The target was an ABM domain-containing protein from Pseudomonas, with the sequence: MKTGAVNVIEVLAVSGQSQDLRAPIDRLLQTLGEVPGCLSYQAVRSLADADLWIITGYWESTAAMRAHFAHPALNDLERLLDCRAVKRVAASSFTASQV

The starting binder was a nanobody, numbered sequentially rather than by an antibody scheme: QVQLQESGGGLVQAGGSLRLSCAASERGASFIGVGWFRQGPGKEREFAAAIQPLSGELYYADSVKGRFTISRDNDKNTVYLQMNSLKPDDTAVYYCAAISRGVLDVEEFIGNLDYWGQGTQVTVSS

This is the structural model for those sequences.
């Protein structure tokens, strides 16, 4: 399967609290990984900034990626992002280059 | 809940430019998403531009495509509407409103928006 689209969610934890996000993020990824058209949904931490999590979804198509933003599975992401351990969120989406 | 504050309106001559700002008081601008709407004299409120929460996808009304640009500064929790090549028909009160991530259709934006800013007047003289 070739990756058709990617979405990235950057979650900056409150200093010293990034470990509190590990378990809820792992649970979220299990749910999101089952959404139709999802190739993979992964989370990693920055080597340079221990408080920064990068959550990345890989999609078969842009259409599948767009549809998942309305999917009920993302209600758990909203709850995660509202918790006191989260300082800042940034999000972006990308399509595959055809060049 | 979400509080939105518009700024940047004013008087400008046709052909000129203005930048509107919409500052969010809670979650980051990426999570909330923002739609810009406008109401001209004697007209109904209409959609102008939007940035979707999380995806960051941009939407523009046909009447503003190529002239208006929406952008986001996550560090300041602010969404901007850059308005270039302004015309007298662009004269309106401009409102920002929060966009729910579950709303994908422009017509549904209006029906699902609970929070609107106070509005900022843009007047384009000929």
């Amino acid at each position: 399967m070739k990756t058709g689209a990617v979405n990235v969610i950057e979650v900056l934890a409150v200093s010293g609290q990034s470990q509190d996000l590990r378990a809820p993020i792992d649970r979220l990824l299990q749910t999101l990984g089952e959404v139709p058209g999802c190739l993979s949904y992964q989370a990693v931490r920055s080597l340079a900034d221990a408080d920064l999590w990068i959550i990345t979804g890989y999609w078969e198509s842009t259409a599948a990626m767009r549809a998942h933003f309305a999917h009920p599975a993302l209600n758990d992401l909203e709850r995660l992002l509202d918790c006191r351990a989260v300082k800042r969120v940034a999000a972006s989406s990308f399509t595959a280059s055809q060049v | 809940q979400v509080q939105l504050q518009e700024s940047g309106g004013g008087l400008v001559q046709a052909g000129g430019s203005l930048r509107l700002s919409c500052a969010a008081s809670e979650r980051g601008a990426s999570f909330i998403g923002v739609g810009w709407f406008r109401q001209g004299p004697g007209k109904e409120r209409e959609f102008a531009a939007a940035i979707q929460p999380l995806s960051g996808e941009l939407y523009y009304a046909d009447s503003v495509k190529g002239r208006f640009t929406i952008s986001r500064d996550n560090d300041k929790n602010t969404v901007y509407l850059q308005m270039n090549s302004l015309k007298p028909d662009d004269t309106a009160v401009y409102y920002c409103a929060a966009i729910s991530r579950g709303v994908l259709d422009v017509e549904e934006f209006i029906g699902n928006l609970d929070y609107w800013g106070q509005g900022t007047q843009v007047t384009v003289s000929s």

The site joined helical target residues, including Arg66, Phe69, Leu74, Glu78, Leu81 and Asp82, to a strand spanning Lys87 to Ser93. Initially, binder Phe31 in CDR1 rested on target Leu81. In CDR2, Leu54 and Ser55 lay against target Phe69, Ser55 hydrogen-bonded to target Ser93, and Glu57 formed a salt bridge with target Arg66. CDR3 Arg101 paired with target Glu78, and framework Asp75 with target Arg88. Nothing was measured in the laboratory; structures and effects alike came from computational prediction. Each variant was built from, and compared with, the best design so far, called the reference.

Phe31Tyr/Glu57Val was expected to reduce affinity sharply. The variant could not be placed reliably on the target, so its contacts were unknown. Adding a hydroxyl beside hydrophobic target Leu81 or removing the charge that paired with target Arg66 could each have been costly.

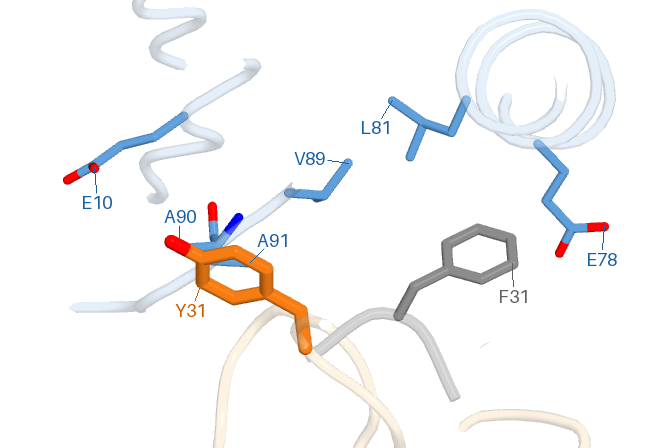
Phe31Tyr is overlaid on the earlier pose near target Leu81 and Val89, with the old side chain gray, the new one orange and target residues blue. Each close-up shows one of several predicted models, with close polar atoms joined by dashes; the text goes by what most predictions agree on, which may be fewer bonds.

Ile32Arg/Leu104Ala came out ahead in the prediction and became the reference. In CDR1, Ile32 had made no consistent contact, whereas Arg32 lay against target Glu78 and formed a salt bridge with it. In CDR3, Ala104 only grazed the helix around target Ala67. Charge pairing was a plausible source of the gain, although the replacements were not separated.

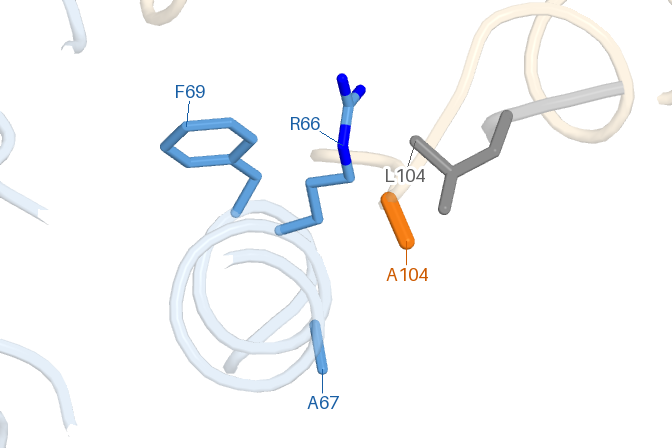
Leu104Ala is shown near target Arg66, Ala67 and Phe69, with the old binder overlaid on the new pose.

Ala29Leu/Ser30Arg left predicted binding essentially unchanged and was not kept. Neither CDR1 position had engaged the target before, and Leu29 still did not. Arg30 gained a salt bridge to target Asp82 and a hydrogen bond to the backbone of target Leu81, but binder Arg27 lost its hold on that leucine, suggesting an even trade.

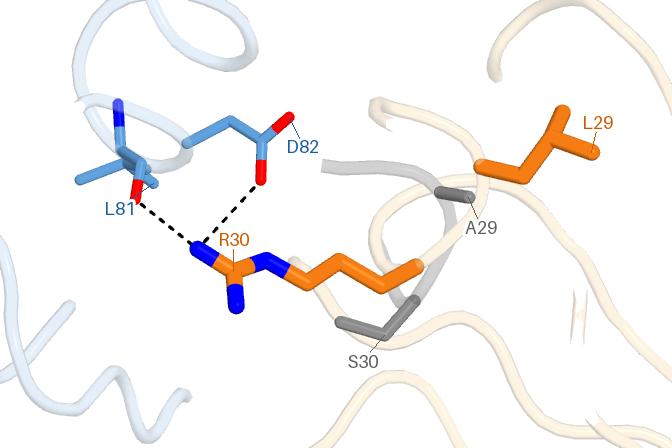
Ala29Leu/Ser30Arg is shown with target Leu81 and Asp82.

With Leu54Asn, predicted binding was weaker. Like leucine, the asparagine touched target Phe69 and hydrogen-bonded through its backbone to target Ser93, while binder Arg27 lost contacts with target Leu81 and Asp82. A polar amide probably suited the hydrophobic surroundings of position 54 less well.

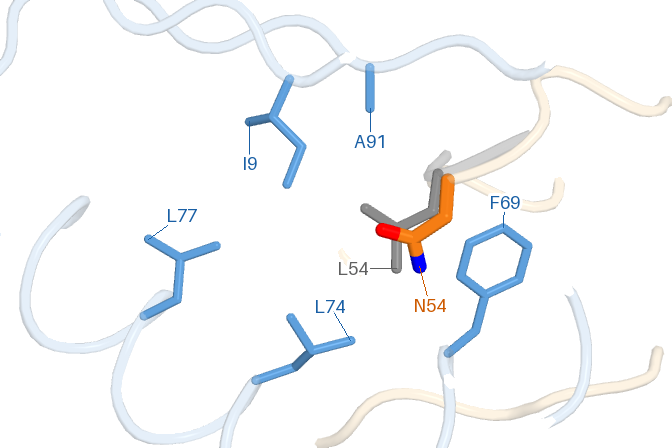
Leu54Asn is shown among target Ile9, Phe69, Leu74 and Leu77.

Ala29Leu/Ser30Arg/Glu107Asp came out level with the reference in the prediction and was set aside. This time Leu29 reached target Leu81 and Val89, and Arg30 again paired with target Asp82. Position 107 stayed out of contact. Binder Arg27 again gave up interactions, which may have offset the additions.

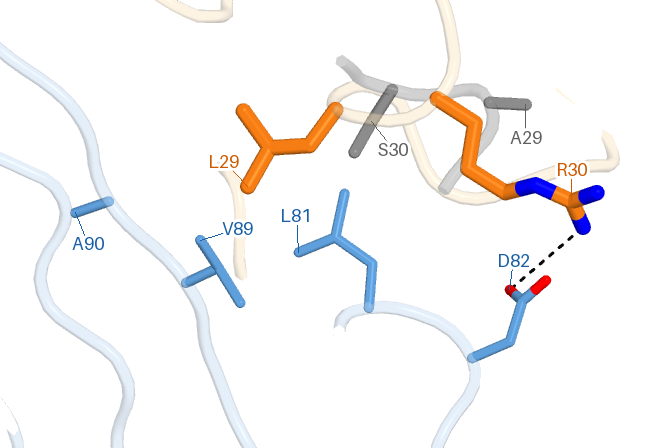
Ala29Leu/Ser30Arg is shown with target Leu81, Asp82, Val89 and Ala90.

Val103Phe was expected to enhance affinity and was carried forward. The CDR3 valine had only brushed target Phe69 and Ala70, and the phenylalanine stayed similarly peripheral while extending toward target Arg66. Elsewhere, binder Leu54 gained packing against target Leu74, and Ser55 regained a hydrogen bond to target Ser93. The ring may therefore have helped indirectly, by adjusting how CDR2 sat.

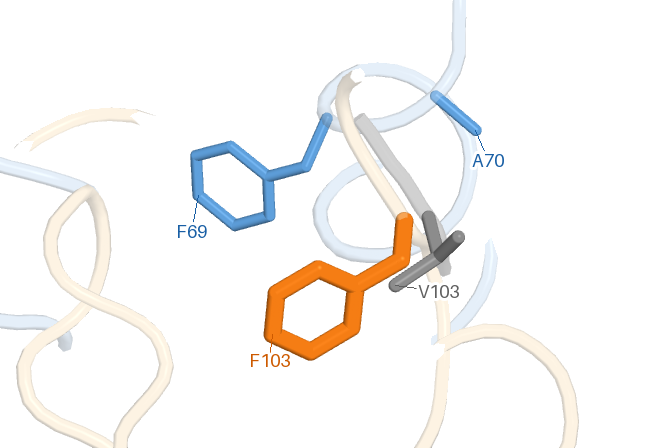
Val103Phe is shown beside target Phe69 and Ala70.

Gly28Glu/Leu54Ile/Phe103Lys fell far behind in the prediction, and no dependable binding arrangement emerged. In the reference, the Gly28 backbone had hydrogen-bonded to target Asp82, and Leu54 had covered target Phe69 and Leu74. An acid near that aspartate, altered branching at 54 and loss of the ring at 103 were all possible causes.

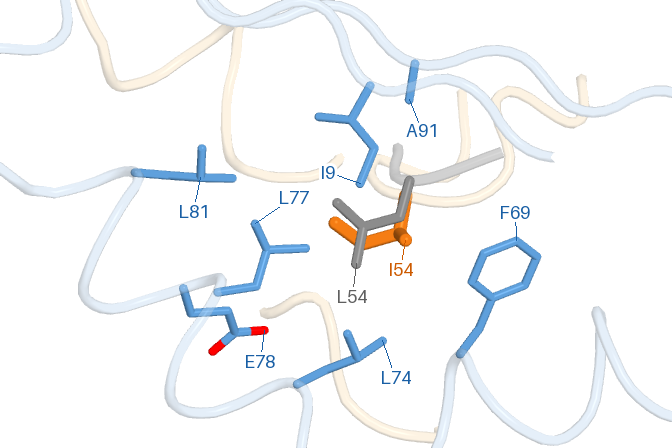
Leu54Ile is shown with target Ile9, Phe69, Leu74, Leu77 and Leu81.

Ser30Arg alone made no appreciable difference to predicted affinity, and the reference stood. Unlike serine, the arginine reached target Glu78 and formed a salt bridge with target Asp82. However, binder Phe31 lost packing on target Leu81 and Val89, as did Leu54 on target Leu74. Once more, this salt bridge appeared to come at the expense of other contacts.

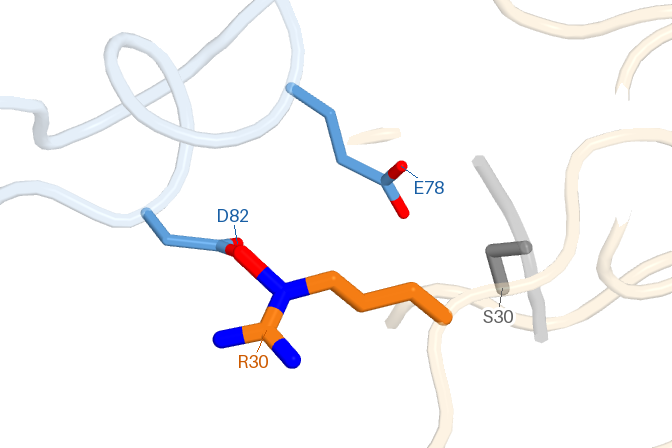
Ser30Arg is shown near target Glu78 and Asp82, with the old binder overlaid on the new pose.

The Gly28Lys/Phe103Trp/Glu107Asp variant was expected to be a stronger binder and became the reference. Lys28 lost the glycine's backbone hydrogen bond but remained at the edge of target Asp82. Trp103 skimmed the same residues as phenylalanine, and Asp107 made no lasting contact. Binder Leu54 added packing on target Leu77, and Glu57 on target Arg66. Closer seating of CDR2 may have mattered, but no single replacement could be credited.

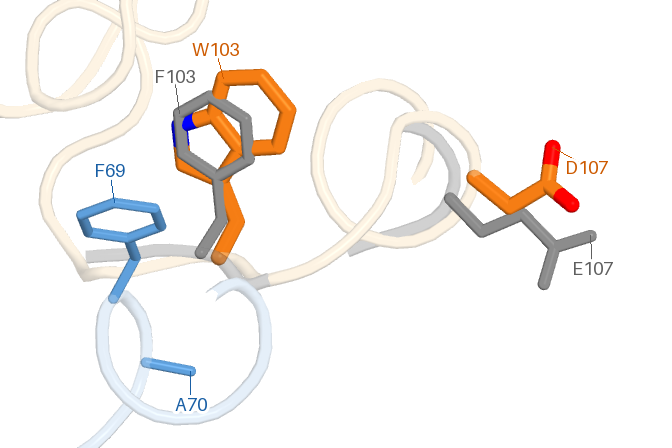
Phe103Trp/Glu107Asp is shown with target Phe69 and Ala70.

For Phe31Ile/Gln52Met/Trp103Val, predicted binding was much weaker. The binder shifted, and Ile31 touched target Val89, Ala90 and Ala91 in addition to Leu81. Met52 lost the contact that glutamine had made with target Phe69, and framework Asn74 came away from target Arg88. Wider contact at 31 evidently did not compensate for the other changes, which included removal of the ring at 103.

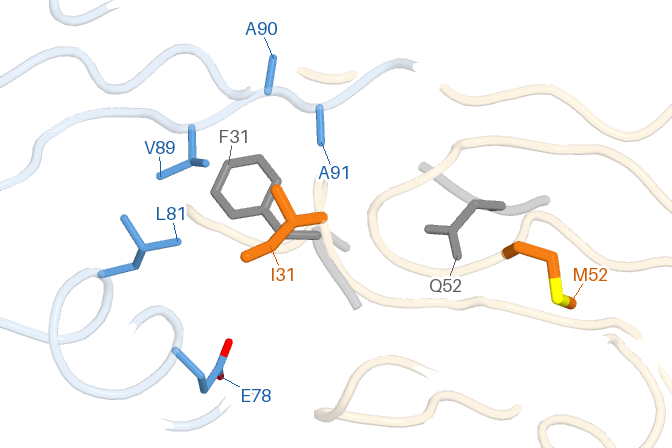
Phe31Ile/Gln52Met is shown near target Leu81, Val89 and Ala91, with the old binder overlaid on the new pose.

Arg32Lys/Leu54Gly/Ser55Gly was expected to reduce affinity greatly. Lys32 preserved the salt bridge to target Glu78, and Gly55 kept the backbone hydrogen bonding to target Ser93. The glycines, however, gave up close packing against target Phe69, Leu74 and Leu77. Uncovering this hydrophobic patch, perhaps with a more flexible CDR2, was the likeliest explanation.

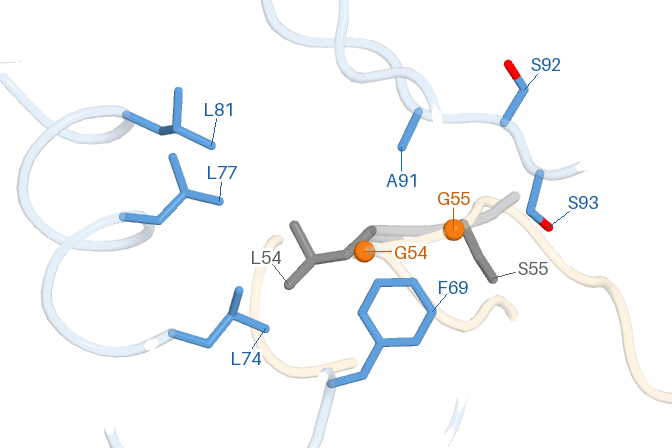
Leu54Gly/Ser55Gly is shown with target Phe69, Leu74, Leu77 and Ser93.

Gly56Met/Trp103Ile came out far behind in the prediction. Met56, like glycine, lay at the fringe of target Ala91 and Ser92. Ile103 no longer reached target Arg66, and binder Gln52 lost its packing on target Phe69. These modest changes did not readily explain so large an effect.

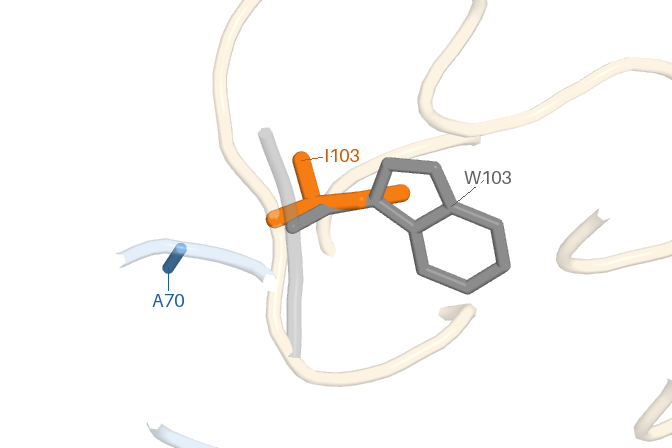
Trp103Ile is shown beside target Ala70.

Arg32Ser/Glu57Tyr/Ala104Leu was expected to give a much weaker binder. Ser32 lost the salt bridge to target Glu78 and the hydrogen bond to target Asn75. Tyr57 exchanged its salt bridge with target Arg66 for a hydrogen bond and broader packing. Leu104 pressed on target Ala67 and Ala70, while binder Leu54 left target Phe69. The new packing apparently could not replace the lost charge pairs.

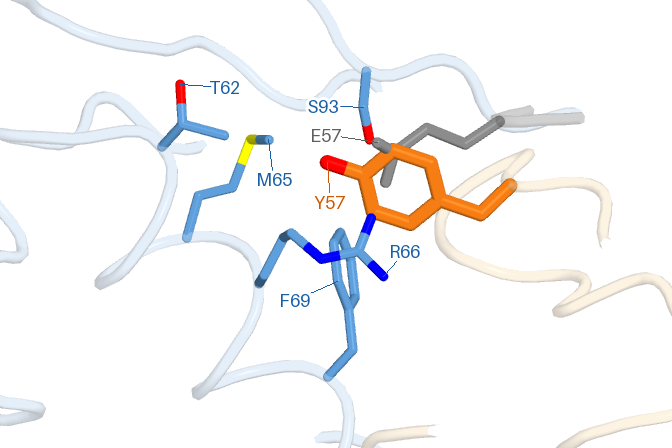
Glu57Tyr is shown with target Met65, Arg66, Phe69 and Ser93.

With Phe31Leu/Gly102Asn, predicted binding was about the same, so the reference was retained. Leu31 kept contact with target Leu81 and added target Asp82 and Val89. In CDR3, Asn102 hydrogen-bonded to target Asn75, where glycine had made only glancing contacts nearby, but binder Leu54 lost target Leu77. Position 31 thus seemed not to require an aromatic ring, at least in this combination.

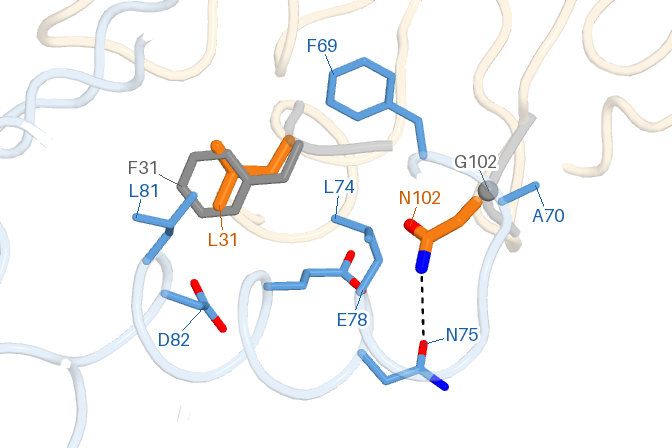
Phe31Leu/Gly102Asn is shown with target Phe69, Asn75, Leu81 and Asp82.

Pro53Ser/Leu54Asn/Ser55Leu weakened predicted binding severely. The binder moved, with Asn54 leaving the hydrophobic patch to hydrogen-bond to target Glu78 and Asp82. Leu55 took over target Phe69 and Leu74 but lacked the serine's backbone pairing with target Ser93. The salt bridge from binder Asp75 to target Arg88 also broke, suggesting that this CDR2 segment helped orient the whole nanobody.

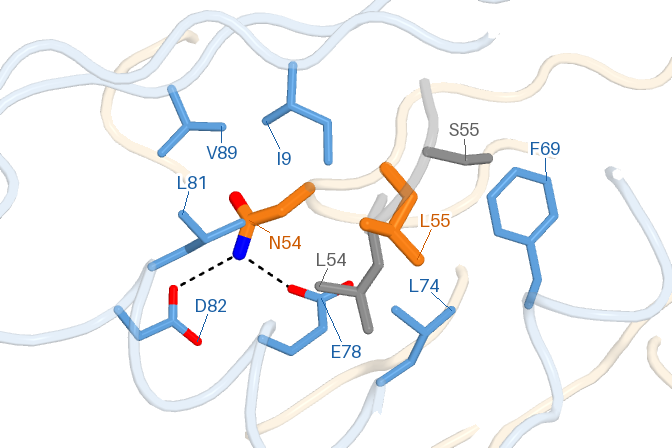
Leu54Asn/Ser55Leu is shown near target Phe69, Leu74, Glu78 and Asp82, with the old binder overlaid on the new pose.

Arg27Pro was expected to leave affinity much as it was and was not adopted. Proline lost the arginine's hydrogen bonds to the backbone of target Leu81 and Val86, while binder Ser30 gained one to target Asp82. These CDR1 bonds appeared to be dispensable or easily replaced.

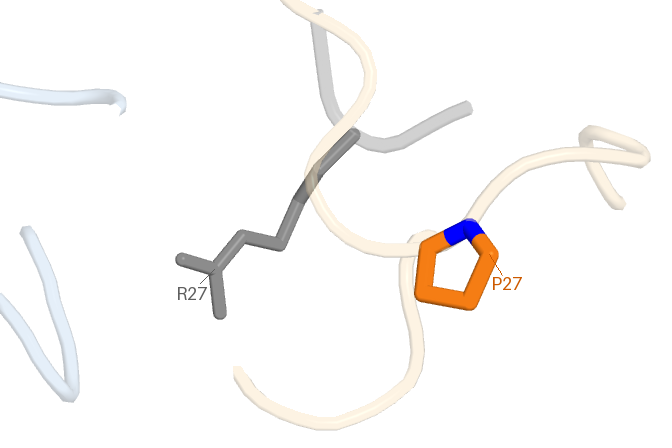
Arg27Pro is shown with the old binder overlaid on the new pose and no target residue close enough to draw.

Trp103Ser/Ala104Leu finished far behind the reference in the prediction. Ser103 lost the tryptophan's light contacts, Leu104 settled against target Phe69 and Ala70, and binder Gln52 lost its contact with that phenylalanine. Either removal of the ring or crowding by leucine could have disturbed this edge of the interface.

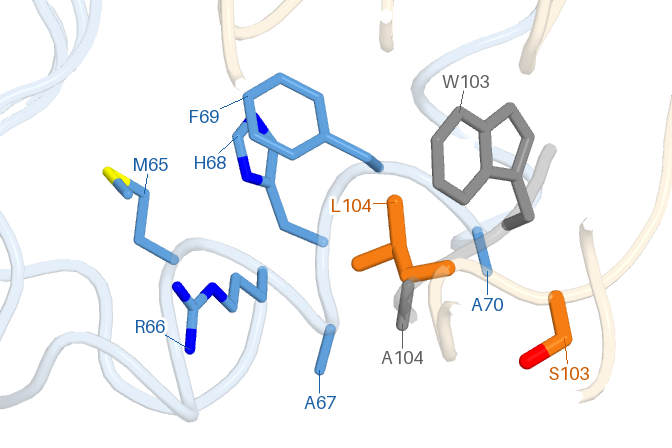
Trp103Ser/Ala104Leu is shown with target residues Met65 through Ala70.

Phe31Trp/Ser55Thr/Tyr59Leu was expected to bind far more weakly. Trp31 spread from target Leu81 onto target Leu77 and Glu78. Thr55 kept the backbone pairing with target Ser93 but lost an additional hydrogen bond to it, and Leu59 lost the tyrosine's faint contact with target Arg66. Binder Gln52 and Glu57 also lost packing, so added bulk at 31 or 55 may have unsettled CDR2.

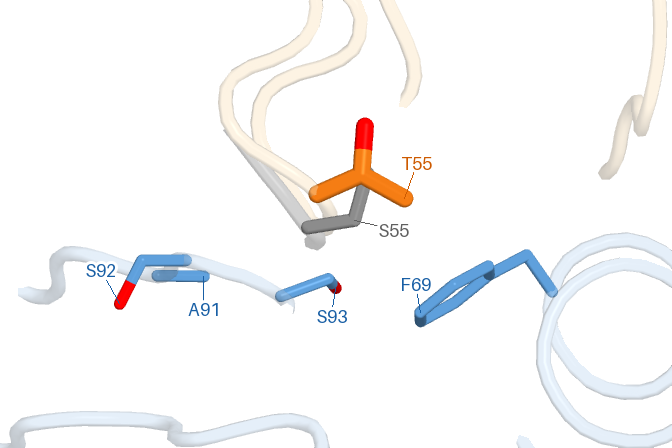
Ser55Thr is shown with target Phe69, Ala91, Ser92 and Ser93.

The best design overall carried Gly28Lys/Ile32Arg/Val103Trp/Leu104Ala/Glu107Asp. Its interface was modelled with confidence, and its predicted binding was much stronger than that of the starting nanobody. Its sequence was: QVQLQESGGGLVQAGGSLRLSCAASERKASFRGVGWFRQGPGKEREFAAAIQPLSGELYYADSVKGRFTISRDNDKNTVYLQMNSLKPDDTAVYYCAAISRGWADVDEFIGNLDYWGQGTQVTVSS

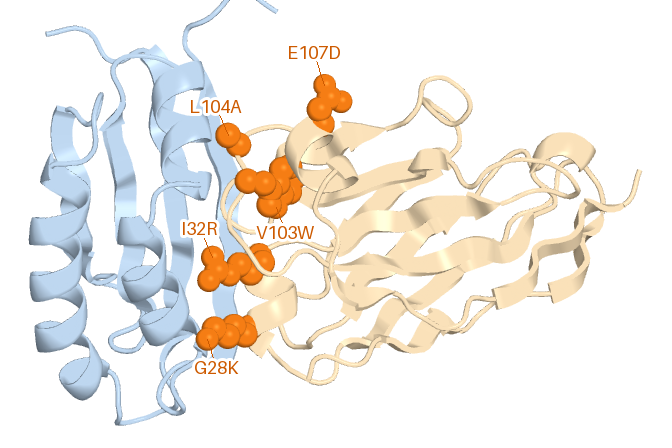
The final complex is shown with the target pale blue, the binder pale orange and the side chains that differ from the start as orange spheres.

Taken together, the predictions favored a binder that covered the hydrophobic patch of target Phe69, Leu74 and Leu77 with leucine at 54. Alongside it, binder Gln52 touched target Phe69, and a small Ser55 paired its backbone with target Ser93. Complementary charges surrounded this core: binder Arg32, Glu57 and Asp75 met target Glu78, Arg66 and Arg88, respectively. Phenylalanine or leucine at 31 suited target Leu81. In CDR3, the predictions favored an aromatic residue at 103, despite its light contact, next to a small alanine at 104.

The predictions disfavored polar asparagine at 54. They also disfavored variants that stripped side chains from CDR2, removed the charges at 32 or 57, lost the ring at 103 or restored leucine at 104, although that evidence came from combined replacements. An extra salt bridge from binder position 30 to target Asp82 brought no predicted benefit, and new contacts generally did not help when they displaced those around target Phe69.